# Designing a minibinder against Corynebacterium glutaredoxin

An aspartate sits on a strand of Corynebacterium glutaredoxin, placing a negative charge beside a hydrophobic patch of leucines. That strand and a neighbouring helix form the site for a 91-residue minibinder, which meets them with its own strands. All structures and binding effects described here are computed predictions, not measurements.

Target sequence: MKTVELMVRATCGSCERVAGQIAPVVKRHDARLVLVDVDGDEDLAAEYGDRVPVVVIDGDEFACWEVDNDDLEAELSN

Starting binder: NNGVKFKMTNLMPGIVLMWYIDEDGELYLFSPEGIYVLIESEDDIDEFFEEVREYLENNEDFKKLSEEEKEETFERLEDFKEEVKKVLAAQ

Predicted structure:
């Protein structure tokens, strides 16, 4: 089972849109979707805070700002 | 994606919840740990939010909050719970 982490901020309006966009894809592949607020960890805020939303799959950055659902589908099918 | 609806809320820095309605009209809640929970009744809502409350009480960042901040976090949790009840009733 893959873990998809979406790095977000409370003030990031596009983060919610991307979360809603990828949720059905992640659910369809029985992957885990974790919404990670970077402001809960200073290292995450430093790494991701200026680039949210960021999709990380099993610890490896997959995409930022926008996600192509076909690419995500392919990645989760591996 | 026909009719997909969702809302994300930040309970406190670092902890986020989301409700989501899929294309079949089914309501899901996402735990802070990323587990999807199908919501078919208010009992399902009560169980989910009790688990979130337990998660918060065991969370090290939550434990560091002042009593006032803890109360504010629980208020946001209760507000979101009431929103989910309204979403369920609208289904």
């Amino acid at each position: 089972m893959k873990t998809v982490e979406l790095m977000v901020r409370a003030t990031c309006g596009s983060c919610e849109r991307v979360a809603g966009q990828i949720a059905p894809v992640v659910k369809r592949h029985d992957a885990r979707l974790v919404l990670v607020d970077v402001d809960g960890d200073e290292d995450l805020a430093a790494e991701y805070g200026d680039r949210v939303p960021v999709v990380v799959i099993d610890g490896d950055e997959f995409a930022c700002w926008e996600v192509d659902n076909d690419d995500l589908e392919a990645e989760l099918s591996n | 994606n026909n009719g997909v609806k969702f809302k994300m809320t930040n309970l406190m820095p670092g902890i986020v919840l989301m409700w989501y309605i899929d294309e079949d009209g089914e309501l899901y809640l996402f735990s802070p740990e990323g587990i999807y929970v199908l919501i078919e009744s208010e009992d399902d809502i009560d169980e989910f939010f009790e688990e979130v409350r337990e998660y918060l009480e065991n969370n090290e960042d939550f434990k560091k909050l002042s009593e006032e901040e803890k109360e504010e976090t629980f208020e946001r949790l209760e507000d979101f719970k009431e929103e989910v009840k309204k979403v369920l009733a609208a289904q």

Every substitution is in the binder. Each mutant is built on the current lead, initially the starting binder, and compared with it.

1. What happens with Asn1 to Glu and Glu33 to Gln? Both sit in loops: Asn1 has no lasting contact with the target, while the backbone of Glu33 hydrogen-bonds to target Arg32. Result: the score is essentially unchanged, and the lead stays. Glu1 finds no steady partner, and Gln33 keeps the backbone bond, which needs no side-chain charge.

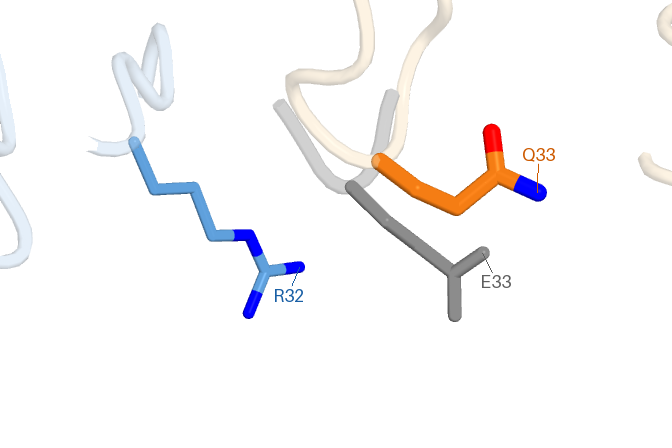
Glu33 to Gln beside target Arg32, with the old side chain gray, the new one orange and target residues blue. These views use one predicted model apiece and draw its polar contacts as dashes; the description keeps to bonds found in a majority of the models.

2. How do the strand substitutions Phe30 to Val and Gly34 to Phe fare? Phe30 rests on target Leu33, and Gly34 grazes target Arg32, Leu33 and Val34. Result: this mutant is inferior by the score. It cannot be placed reliably on the target. A ring may not fit where glycine sat, although the two substitutions are not separated here.

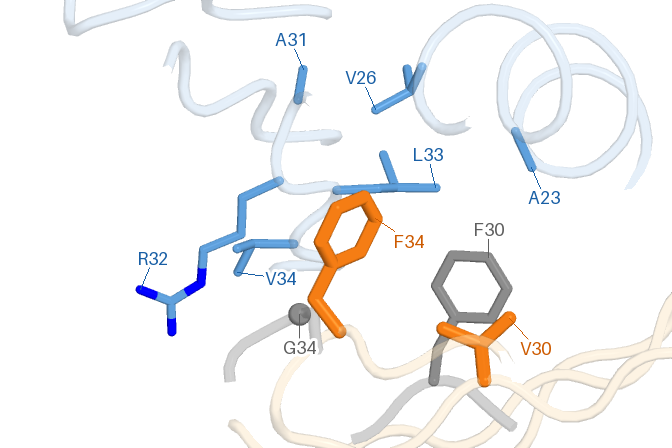
Gly34 to Phe and Phe30 to Val, with target residues including Arg32, Leu33 and Val34.

3. What does Glu33 to Ile do? The original loop residue bonds through its backbone to target Arg32. Result: the mutant is about level with the current lead, which stays. Ile33 only brushes Arg32, and the binder shifts, gaining some contacts and losing others. The backbone bond appears dispensable.

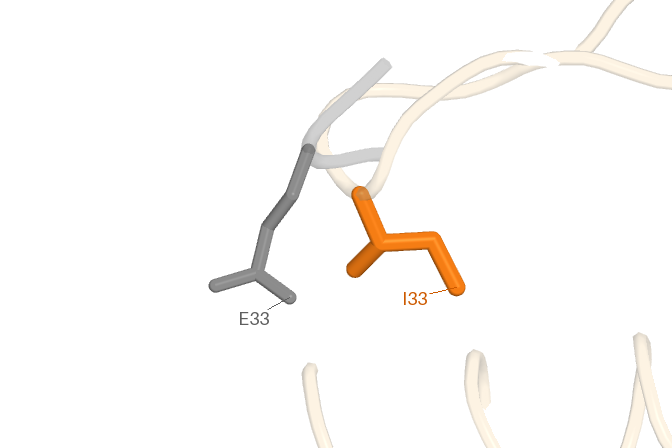
Glu33 to Ile, with no target residue near enough to draw.

4. What about Ile15 to His, in the second strand? Ile15 makes only glancing contact with target Asp37, the site's aspartate. Result: by the score, histidine is inferior. No dependable binding arrangement emerges, so contacts cannot explain the loss. Isoleucine may help support the binder's own sheet.

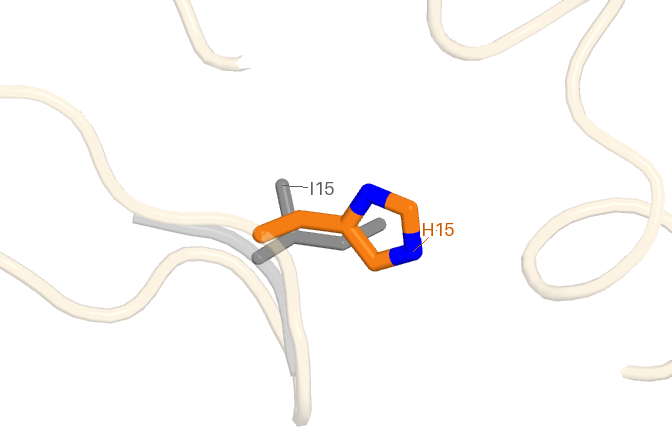
Ile15 to His, with no target residue within drawing range.

5. What follows from Met8 to Trp with Tyr36 to Phe? Met8, in the first strand, lies against target Glu16 and Leu35 and makes a backbone hydrogen bond to Glu16. Tyr36, in the fourth, touches target Lys27 and Leu33 and bonds to the backbone of Ala31. Result: the score hardly moves, and neither is kept. Both hydrogen bonds disappear, while Trp8 adds target Val8 and Phe36 adds target Val26. Extra packing may offset the lost bonds.

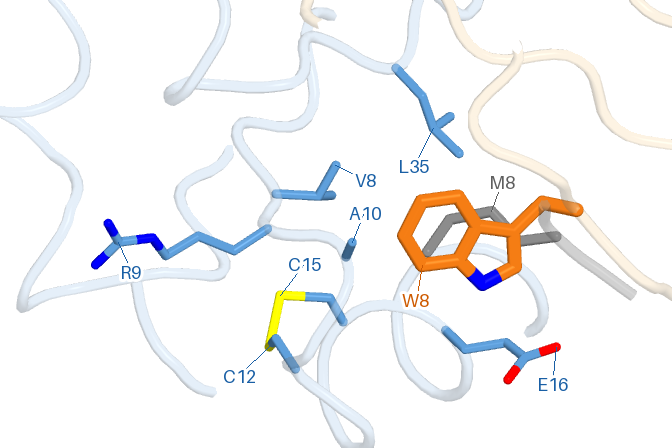
Met8 to Trp among target residues including Val8, Glu16 and Leu35.

6. How does the design respond to Tyr20 to Arg? This second-strand ring covers Ala23 and Pro24 on the target helix. Result: the mutant is inferior by the score. Its position on the target is uncertain. A flexible, charged side chain is probably a poor match for this nonpolar surface.

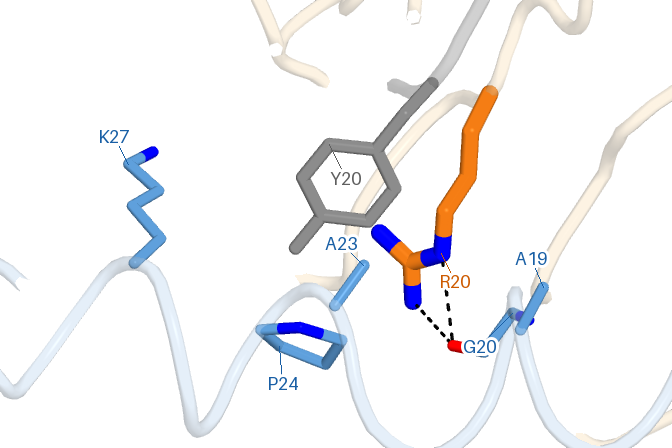
Tyr20 to Arg opposite target Ala23, Pro24 and Lys27.

7. Does Glu33 to Gly matter? It removes the side chain from the loop residue bonded to target Arg32. Result: the two designs score about the same, so the lead stands. Gly33 retains the backbone bond, again suggesting that the side chain here contributes little.

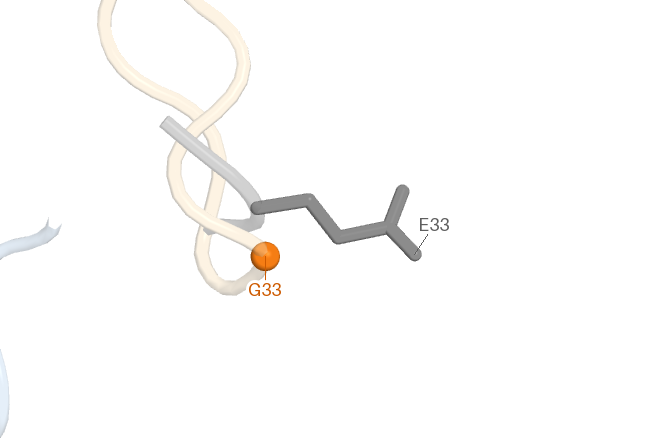
Glu33 to Gly, with no target residue close enough to show.

8. What comes of Asn10 to Arg with Phe30 to Val? Asn10, in the first strand, touches target Ala10 and hydrogen-bonds to Asp37, while Phe30 leans on target Leu33. Result: far superior by the score, this mutant becomes the current lead. Arg10 keeps the Ala10 contact and forms a salt bridge with Asp37. Val30 scarcely reaches Leu33, but binder Tyr36 gains contact with target Val26 and a bond to the backbone of Lys27. Charge pairing is a plausible cause, though neither substitution is tested alone. Valine's presence here also casts suspicion on Phe34 in mutant 2.

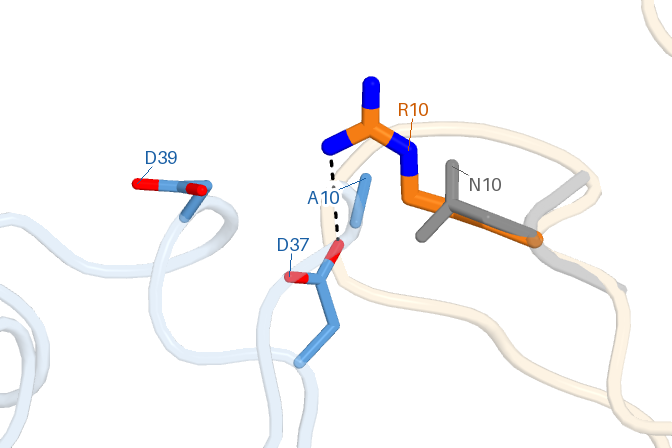
Asn10 to Arg with target Ala10, Asp37 and Asp39.

9. What is the effect of Gly34 to Asn with Lys64 to Asn? Gly34 skims the target strand from Arg32 to Val34, and Lys64, in a binder helix, has no steady target partner. Result: the pair is far inferior by the score. Asn34 presses on target Leu33 and Val34, while Asn64 still lacks a partner. Elsewhere, binder Met8 loses its bond to target Glu16, and binder Met18 loses target Ala19. As in mutant 2, a side chain at position 34 may disturb a close fit, though Asn64 could contribute.

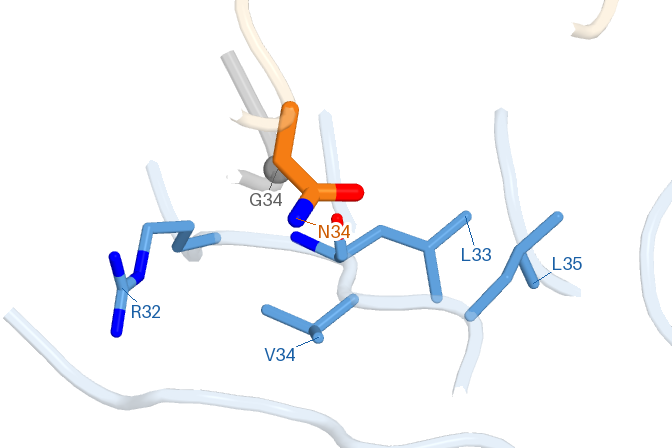
Gly34 to Asn alongside target Arg32, Leu33, Val34 and Leu35.

10. How does Met8 to Tyr compare? In the current lead, Met8 nestles among target Val8, Cys15, Glu16 and Leu35, with its backbone bond to Glu16. Result: tyrosine is inferior by the score. It keeps those contacts and adds target Ala19, while binder Arg10 trades packing against target Ala10 for Asp37. The contacts offer no clear explanation, though flexible methionine may fit more comfortably.

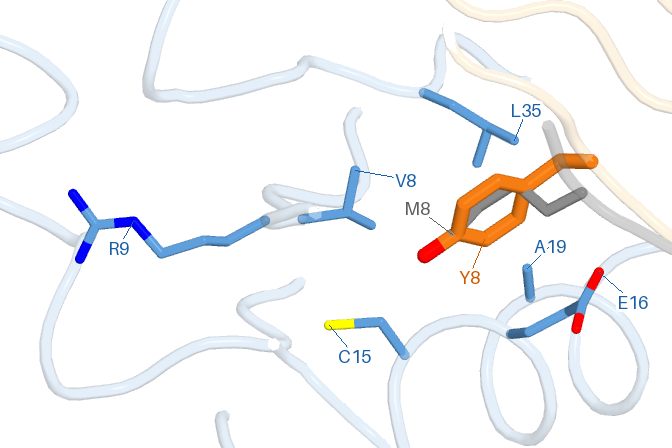
Met8 to Tyr amid target Val8, Cys15, Glu16, Ala19 and Leu35.

11. And Met8 to His with Gly14 to Asn? Met8 fills the pocket just described, and the loop backbone at Gly14 bonds to target Asp37. Result: the score marks this mutant as far inferior. His8 retains only target Val8 and Leu35, and Asn14 has no stable target contact. Both backbone bonds are gone. A more polar pocket residue, a loop deprived of glycine's flexibility, or both could be responsible.

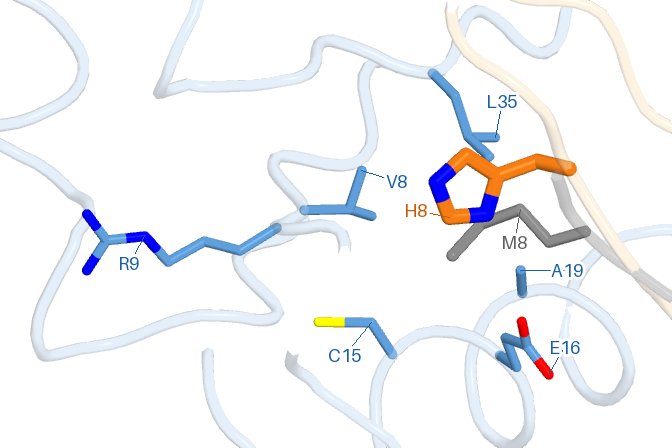
Met8 to His with target Val8, Cys15, Glu16 and Leu35.

12. What does Met18 to Leu bring? From the second strand, Met18 contacts target Ala19 and Leu35. Result: leucine is superior by the score and is carried forward. Its partners are the same, so contacts alone do not explain the gain. Leucine may fill the space with less flexibility to lose on binding.

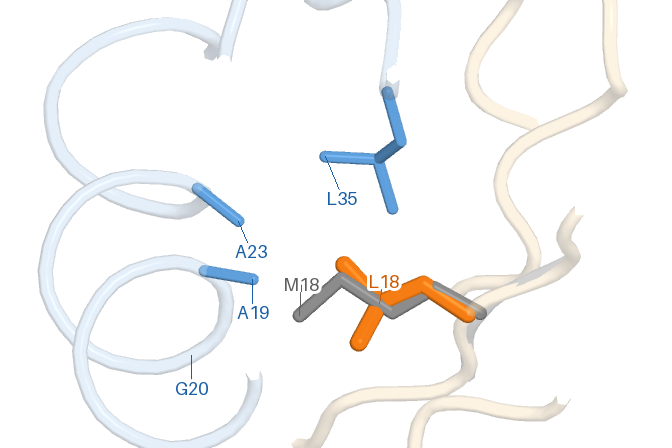
Met18 to Leu near target Ala19, Gly20, Ala23 and Leu35.

13. Where do Lys7 to Asn and Leu18 to Ile take the design? Lys7, in the first strand, lightly touches target Glu16, and Leu18 meets target Ala19 and Leu35. Result: this combination is far inferior by the score. Asn7 still grazes Glu16, but Ile18 loses Ala19, and binder Met8 loses target Val8 and Cys15. Isoleucine's branching next to the backbone may spoil the fit, although an effect of Asn7 cannot be excluded.

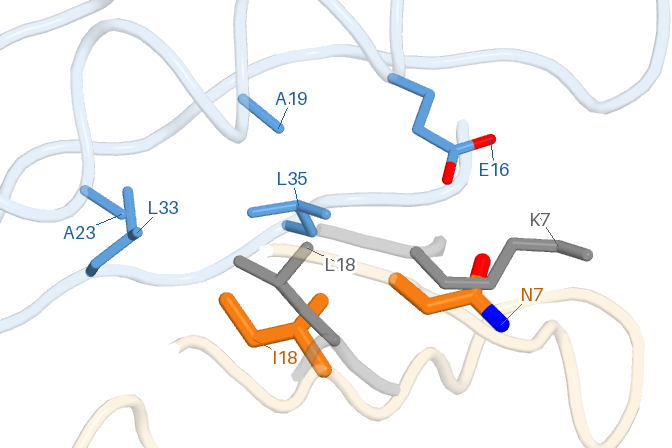
Leu18 to Ile and Lys7 to Asn, with target residues including Glu16, Ala19 and Leu35.

14. What changes with Pro13 to Tyr? This loop proline sits at the fringe of target Asp37, Asp39 and Gly40. Result: it is roughly a tie by the score, and proline stays. Tyr13 settles against Asp39, a peripheral contact that seems to add little.

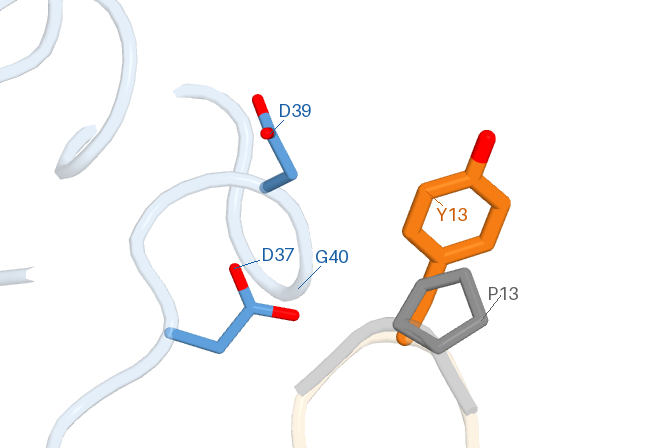
Pro13 to Tyr beside target Asp37, Asp39 and Gly40.

15. How do Phe6 to Ser and Met8 to Trp perform together? Phe6, in the first strand, lies across target Glu16, Arg17 and Gly20, while Met8 occupies its pocket between target helix and strand. Result: the mutant is inferior by the score. Ser6 hydrogen-bonds to the target backbone at Glu16 and Gly20. Trp8 reaches target Arg9 and Ala10 but loses Cys15 and the Glu16 bond. Since tryptophan is tolerated in mutant 5, losing the Phe6 ring is the likelier cause, though the backgrounds differ.

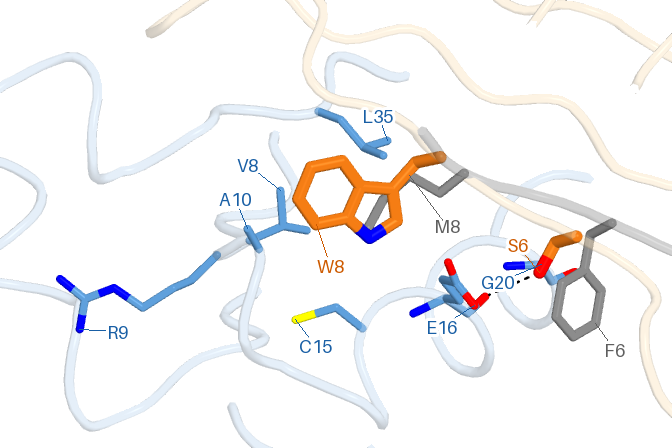
Met8 to Trp and Phe6 to Ser, with target residues including Val8, Glu16, Gly20 and Leu35.

16. What happens with Tyr20 to Phe? This removes the hydroxyl from the ring resting on target Ala23 and Pro24. Result: the mutant is superior by the score and becomes the current lead. Phe20 keeps both contacts and adds target Lys27. Binder Asp22 and Glu23 gain salt bridges to target Lys27 and Arg28 respectively, while binder Leu18 loses target Ala19 and binder Tyr36 loses target Val26. A wholly nonpolar ring may seat better on the helix and help those charges meet.

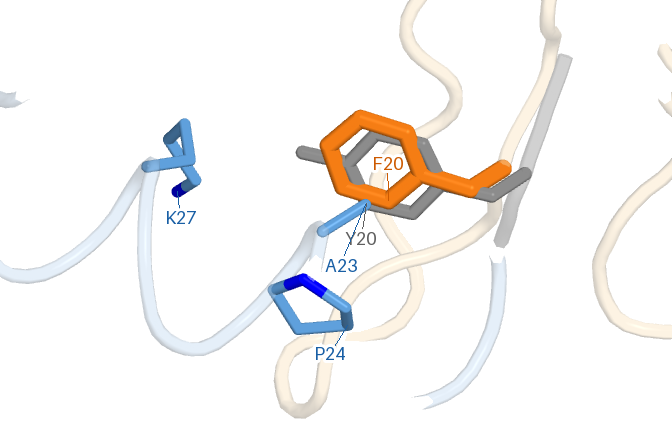
Tyr20 to Phe against target Ala23, Pro24 and Lys27.

Mutant 16 is the best design overall, far superior to the start by the score, with a confidently predicted interface. It carries Asn10 to Arg, Met18 to Leu, Tyr20 to Phe and Phe30 to Val.

Final binder: NNGVKFKMTRLMPGIVLLWFIDEDGELYLVSPEGIYVLIESEDDIDEFFEEVREYLENNEDFKKLSEEEKEETFERLEDFKEEVKKVLAAQ

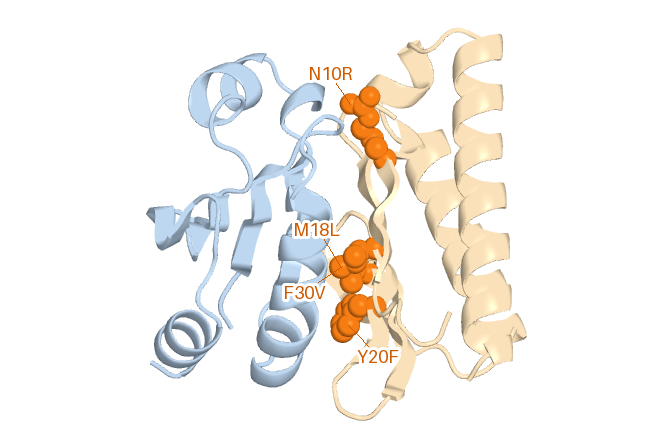
The final complex, with the target pale blue, the binder pale orange and side chains that differ from the start as orange spheres.

The predictions favor a hydrophobic sheet face flanked by complementary charges. On the binder, that means Phe6 and Phe20 against the target helix, flexible Met8 between helix and strand, and Val16 and Leu18 on target Leu35. Binder Tyr36 adds packing and hydrogen bonds to the target backbone around Ala31. For charge, the favored arrangement pairs binder Arg10, introduced together with Val30, with target Asp37, and binder Asp22 and Glu23 with target Lys27 and Arg28.

Binder positions 1, 13 and 33 tolerate the substitutions tried. The predictions argue against Tyr8, His15 and Arg20 in the binder and, less directly because these come from paired substitutions, against Ser6, His8, Ile18 and replacing Gly14 or Gly34.